# Binder design against an HTH marR-type domain-containing protein from Actinoplanes

Target sequence: MSVEDLVTQRPLGRLVAMLAREFVARMATVLQRHGFTDAGWWLLSELAAAPAGGLPLGEIARRAGLGASTATLFSDQFAERGLLVRQRSASNRRLVVAELTEAGRACVAAVRADLNDLFEGTYERLTSVEREVLTGLLTRLLDPETSDELPRG

Starting binder: MDTIEELEEKAKKAKSPSDYVQLYNKFAEKEKWIDENLSPDSEEYKKFERVLFKFLLKFVIFMLKFFESNN

Modelled complex:
């Protein structure tokens, strides 16, 4: 039995599943054009948000929700592509600090611009009031405990 | 492969877009196993349906909020 079978007699559930699939597919398409998986992109995005001088790779991994070995693999790939550099910390030579290069920062900006363009048409199909109403209605379908798990905003 | 209960716990902890996309893929793998191994009438199958629906709903709400900054 497929996901479609799970939602066949529940039209709202089908629409929710279709939207989730569409979001994943559309994001993956943009990321793939720039040479990224989803996980790799989130590592770079955390590096872009890091202070000047970068952050220890372990800290970036933690912020991106990645395991240490996965973060190391992606950091190797991104260093090879010229998107980041790694240096031993001056204050702790056992600590490896990662920082985006100028090319890395430009790449992150280009990906963000493409992602924003991708979703712009979707936001314009609904007014801001309609988006607030829709979000509120969808949230009411969750039980109170699950609703409290969502980020505010 | 995660259990249904483990997926449910991870869904409660999801915070970043990376969390949601990774977990979406884990649910897709679990669904394939569920479809291949369980009857639609079983208690475990029905539990998976409820957990999956809650996750998908949470994911869609999260993504709508996350990209709202383009206004």
């Amino acid at each position: 039995m497929s996901v479609e079978d799970l939602v066949t007699q529940r039209p709202l559930g089908r629409l929710v599943a279709m939207l989730a699939r569409e979001f994943v597919a559309r994001m993956a398409t943009v990321l793939q054009r720039h040479g990224f998986t989803d996980a790799g992109w989130w590592l770079l995005s955390e590096l872009a948000a890091a202070p000047a001088g970068g952050l220890p790779l372990g800290e970036i991994a933690r912020r991106a929700g990645l395991g240490a070995s996965t973060a190391t693999l992606f950091s190797d790939q991104f260093a090879e592509r010229g998107l980041l550099v790694r240096q031993r910390s001056a204050s702790n030579r056992r600590l490896v600090v990662a920082e985006l290069t100028e090319a890395g920062r430009a790449c992150v900006a280009a990906v963000r611009a493409d992602l924003n363009d991708l979703f712009e048409g979707t936001y314009e199909r609904l007014t801001s009031v309609e988006r607030e109403v829709l979000t509120g209605l969808l949230t009411r379908l969750l039980d109170p405990e699950t609703s409290d798990e969502l980020p505010r905003g | 492969m995660d259990t249904i209960e483990e997926l449910e716990e991870k869904a409660k902890k999801a915070k970043s877009p990376s969390d949601y996309v990774q977990l979406y893929n884990k649910f897709a793998e679990k669904e394939k196993w569920i479809d291949e191994n369980l009857s639609p009438d079983s208690e475990e199958y029905k539990k998976f349906e409820r957990v999956l629906f809650k996750f998908l709903l949470k994911f869609v709400i999260f993504m709508l909020k996350f990209f709202e900054s383009n206004n």

All structures and outcomes described here are model predictions, and none has been checked by experiment.

## Helix 3 of the binder

L64F leaves predicted binding about level with the starting design. Binder Leu64 only grazes target Tyr123, Leu134 and Leu138, while the phenylalanine rests against Tyr123, Arg131 and Leu134. The ring fits but brings no net benefit, so the start remains the incumbent, the best design so far.

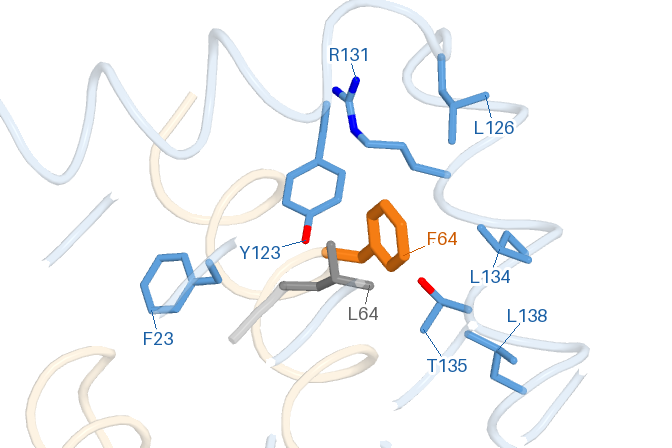
L64F near target Tyr123, Arg131 and Leu134, with the old side chain gray, the new one orange and target residues blue. These views use one predicted model apiece and draw its polar contacts as dashes; the text goes by what most predictions agree on, which may be fewer bonds.

With I61G, the modelled interaction gets weaker. Binder Ile61 lies against target Leu138, Leu142 and Leu150, and the glycine mutant cannot be placed reliably. Glycine removes a hydrophobic side chain and tends to destabilize helices, either of which could be responsible.

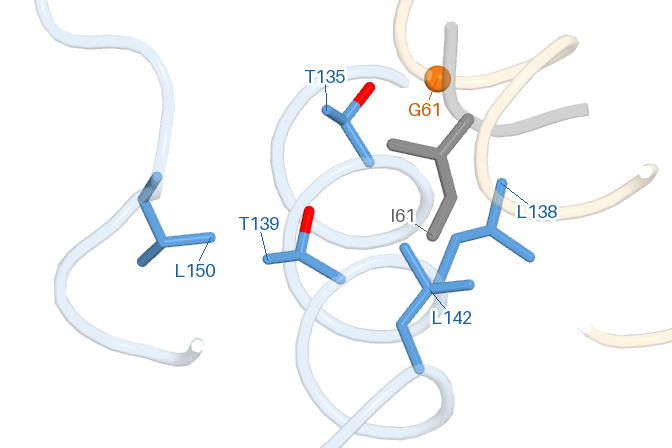
I61G with target Leu138, Leu142 and Leu150.

E49L makes no appreciable difference to the prediction. Binder Glu49 touches target Leu6, whereas the leucine merely brushes Val7, so the added hydrophobicity finds little to bury against.

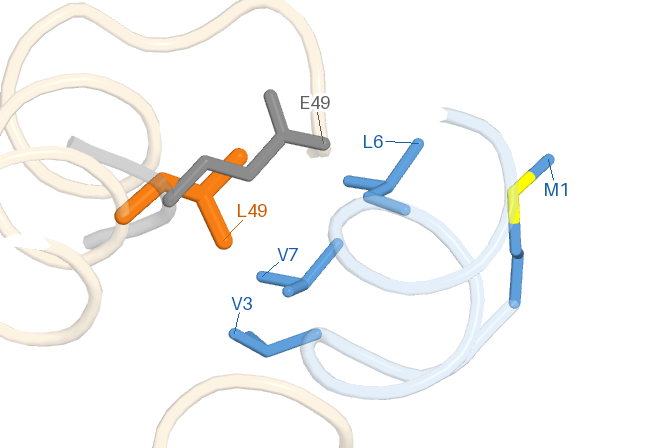
E49L with target Leu6 and Val7.

## Helix 2 and the neighbouring helix 3

D19Q is a predicted gain and becomes the incumbent. Neither side chain at binder position 19 touches the target consistently, but binder Val21 now reaches target Trp42, and binder Val60 reaches target Phe23. The effect may be indirect, since glutamine suits a helix better than aspartate does.

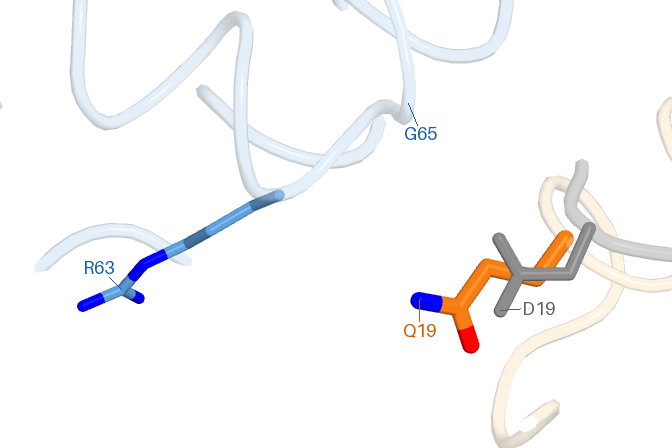
D19Q with target Arg63 and Gly65.

The modelled interface improves again with S18N/K58R/F67Y, and all three substitutions are carried forward. Binder Asn18 keeps the serine's contact with target Trp42 and adds hydrogen bonds to Trp41 and Ser45. Binder Arg58 lies against target Leu142, giving up the lysine's salt bridge to Glu149 and its contact with Leu150. Binder Tyr67 retains target Phe119 and Tyr123 and also reaches Arg131. The binder shifts on the target as well, and no single substitution can be given the credit.

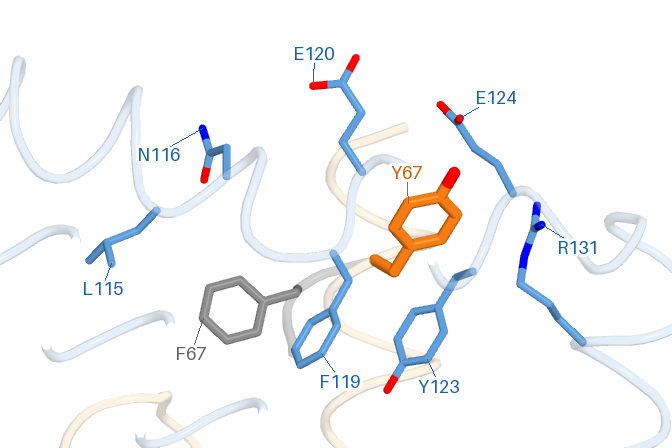
F67Y with target Phe119, Tyr123 and Arg131.

## The binder's periphery and the target's Leu142 and Trp42

E49Y/E68D/S69A is about as good a predicted binder as the incumbent, which stays. Binder positions 49 and 69 have no persistent partner before or after. At binder position 68, aspartate preserves the glutamate's salt bridge to target Arg131, so the shorter acid appears to serve the same purpose.

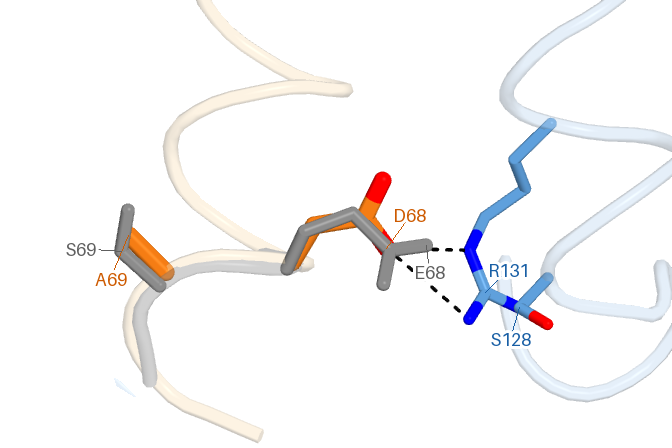
E68D and S69A with target Ser128 and Arg131.

R58A brings a predicted loss. Binder Arg58 rests on target Leu142, which alanine scarcely reaches, and binder Pro17 and Val21 lose target Phe23. The arginine probably contributes by covering the leucine, a job for which a methyl group is too small.

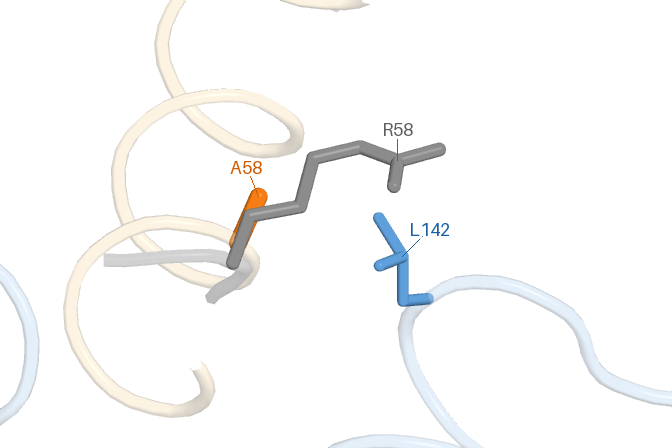
R58A with target Leu142.

The modelled interface deteriorates with Q22N. Binder Gln22 lies against target Trp42 and hydrogen-bonds to the backbone of Ala64, while asparagine holds neither contact. The amide is the same but the side chain is one methylene shorter, which suggests that reach matters here.

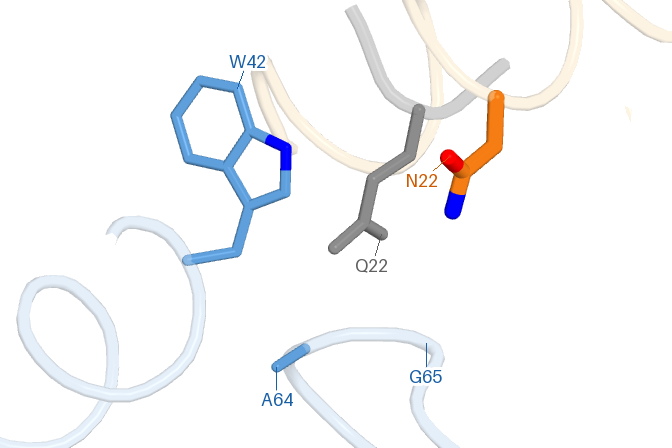
Q22N with target Trp42 and Ala64.

N70H is a poorer predicted binder. Binder Asn70 sits against target Asn116, but histidine only skims it. Binder Tyr67 gains target Glu120 and binder Pro17 loses target Phe23. The ring may fit less well than the small amide, though these modest changes do not settle the cause.

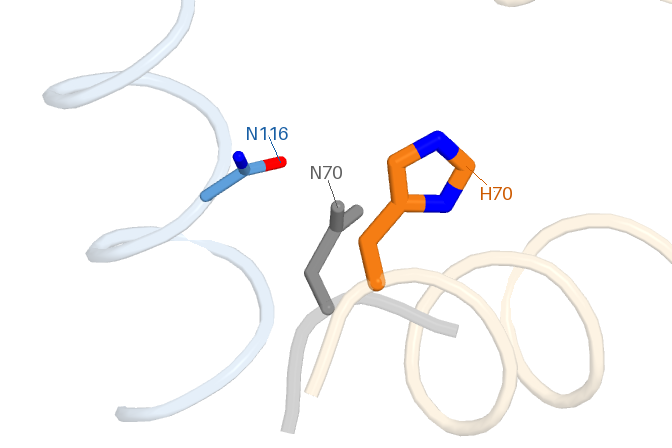
N70H with target Asn116.

## Along the target's Gly13 to Val24 helix and beyond

F53L/K54Y/L56M causes a large predicted loss. Binder Leu53 keeps target Gly13 but loses the phenylalanine's contact with Leu12. Binder Tyr54 touches target Leu142 as the lysine does, and binder Met56 extends from target Ala17 to Ala20 and Arg21. The binder shifts, and its Val21 leaves target Phe23 and Val24. The new contacts evidently do not compensate, but the loss cannot be assigned to one substitution.

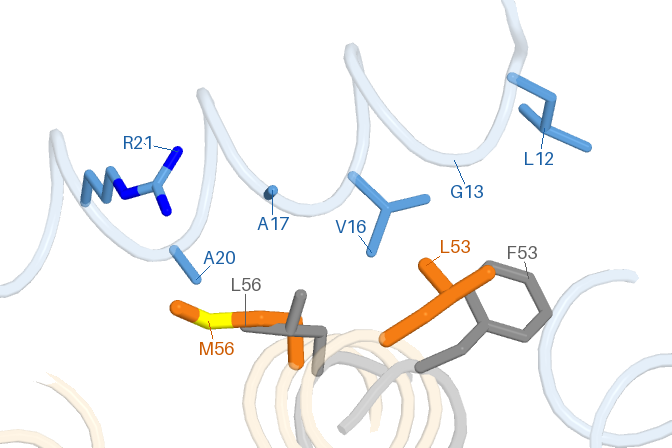
L56M and F53L with target Leu12, Gly13, Ala17, Ala20 and Arg21.

With N25Y the modelled interaction gets stronger, and this mutant becomes the incumbent. Binder Asn25 hardly reaches target Asp38. The tyrosine lies against target Val24, Asp38 and Trp42 and hydrogen-bonds to Asp38. A ring with a polar tip seems well matched to this mixed patch, and the gain comes even though binder Pro17 and Val21 lose target Phe23.

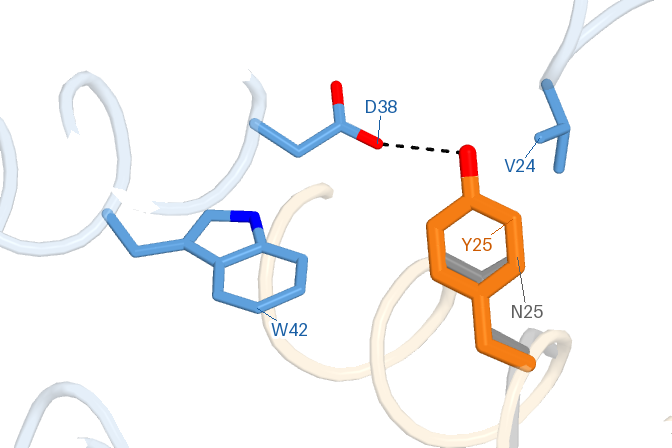
N25Y with target Val24, Asp38 and Trp42.

N18A/Y24F/I61L is a much poorer predicted binder. Binder Ala18 touches target Trp42 and Ala64 but cannot make the asparagine's hydrogen bonds to Trp41 and Ser45. Binder Phe24 keeps the tyrosine's contacts with target Ala20, Arg21 and Val24, and binder Leu61 adds target Thr135 to Leu138 and Thr139. The missing hydrogen bonds are a plausible cause, although the other two substitutions may contribute.

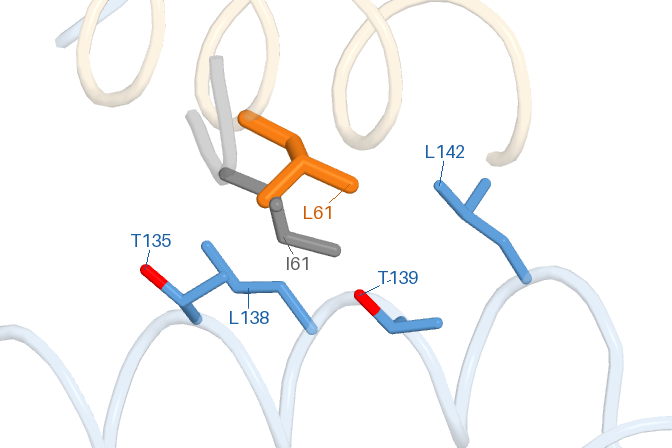
I61L with target Thr135, Leu138 and Thr139.

## The middle of helix 3 and the binder's flanks

L56H leaves the modelled interaction essentially unchanged. Histidine keeps the binder leucine's contact with target Ala17 and adds Val16, so the site seems to accept a more polar ring without rewarding it.

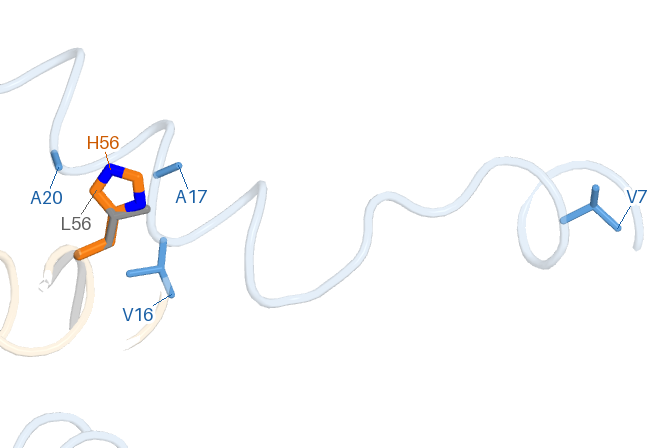
L56H with target Val16 and Ala17.

R58H is likewise neutral in the prediction, and the incumbent keeps its arginine. Both binder side chains lie against target Leu142, while contacts elsewhere on helix 3 are traded. Taken with R58A, this suggests that position 58 needs enough bulk to cover the leucine more than it needs a full positive charge.

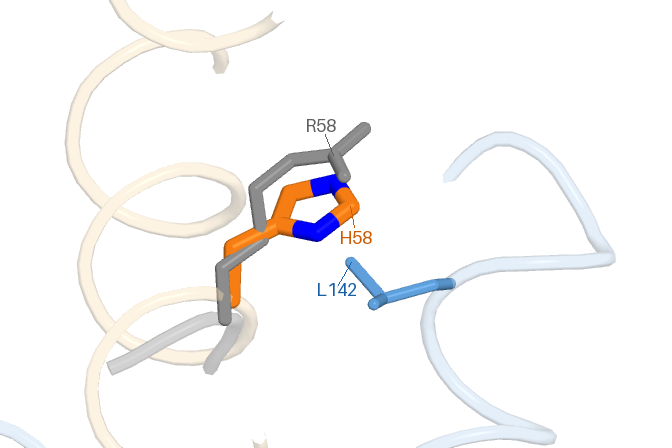
R58H with target Leu142.

E49Q gives neither a predicted gain nor a loss. Binder Glu49 now only brushes target Arg10, and glutamine has no lasting partner. Along with the leucine and tyrosine mutants, this marks position 49 as peripheral.

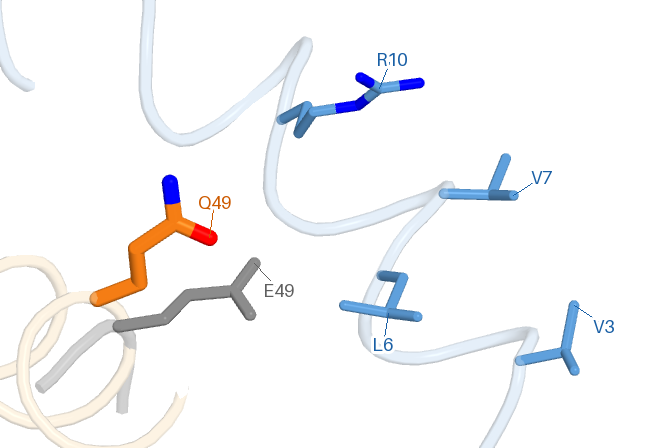
E49Q with target Arg10 and Val7.

The modelled interface deteriorates sharply with F59S. Binder Phe59 spans target Ala20, Phe23 and Val24, whereas serine makes only slight contact with Ala20. The binder shifts, and its Asn18 loses target Trp42 and the hydrogen bonds to Trp41 and Ser45. The phenyl ring probably both covers a hydrophobic patch and holds helix 2 in position on the target.

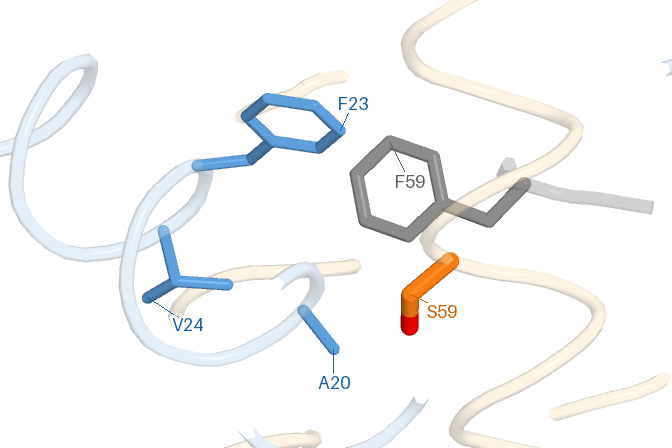
F59S with target Ala20, Phe23 and Val24.

I34V has no clear effect on predicted binding. Neither side chain at binder position 34 touches the target consistently, so the lost methyl group appears to cost the interface nothing.

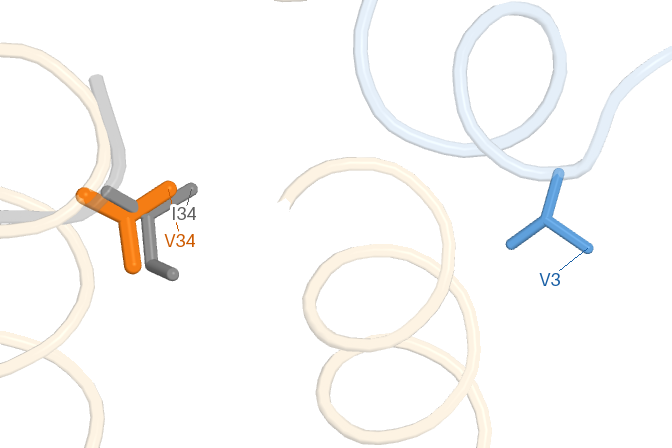
I34V with target Val3.

## The complex as a whole

The best design overall is the N25Y mutant, which carries S18N/D19Q/N25Y/K58R/F67Y relative to the start. It is a far better predicted binder than the starting design, and its interface is modelled with confidence.

Final binder: MDTIEELEEKAKKAKSPNQYVQLYYKFAEKEKWIDENLSPDSEEYKKFERVLFKFLLRFVIFMLKFYESNN

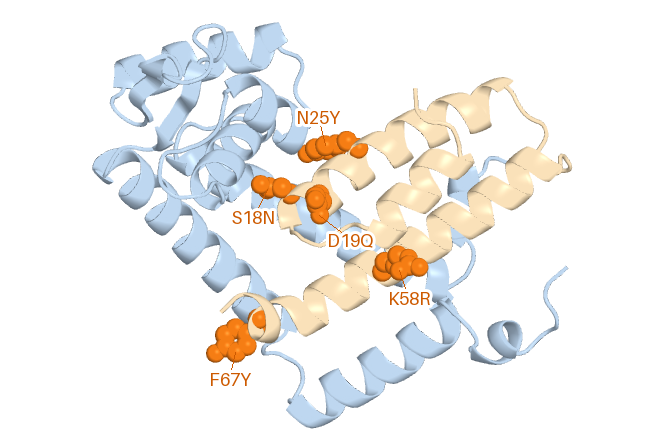
The whole final complex, with the target pale blue, the binder pale orange and the side chains that differ from the start as orange spheres.

## What the target asks of a binder

The predictions favor a hydrophobic face on binder helix 3, with a large nonpolar residue such as Phe59 over target Ala20, Phe23 and Val24, and Ile61 against target Leu138 and Thr139. Binder Leu57, Val60 and Met63 extend this face across target Val16, Leu19, Phe23 and Leu141, though they are not varied here. Binder position 58 needs enough bulk to cover target Leu142, which arginine or histidine supplies. Binder Tyr67 meets target Glu120 and Tyr123, but its individual contribution is unknown.

On binder helix 2, the predictions favor side chains that both lie against target Trp42 and form hydrogen bonds: Tyr25 to target Asp38, Gln22 to the backbone of target Ala64, and probably Asn18 to target Trp41 and Ser45. Glutamine is preferred to aspartate at binder position 19, despite making no steady contact.

The substitutions to avoid on this evidence are those that shrink binder positions 22, 58, 59 or 61, histidine at 70, and the combinations F53L/K54Y/L56M and N18A/Y24F/I61L. Binder positions 34, 49, 64, 68 and 69 tolerate the replacements tried, as 56 tolerates histidine, but none of these yields a predicted gain.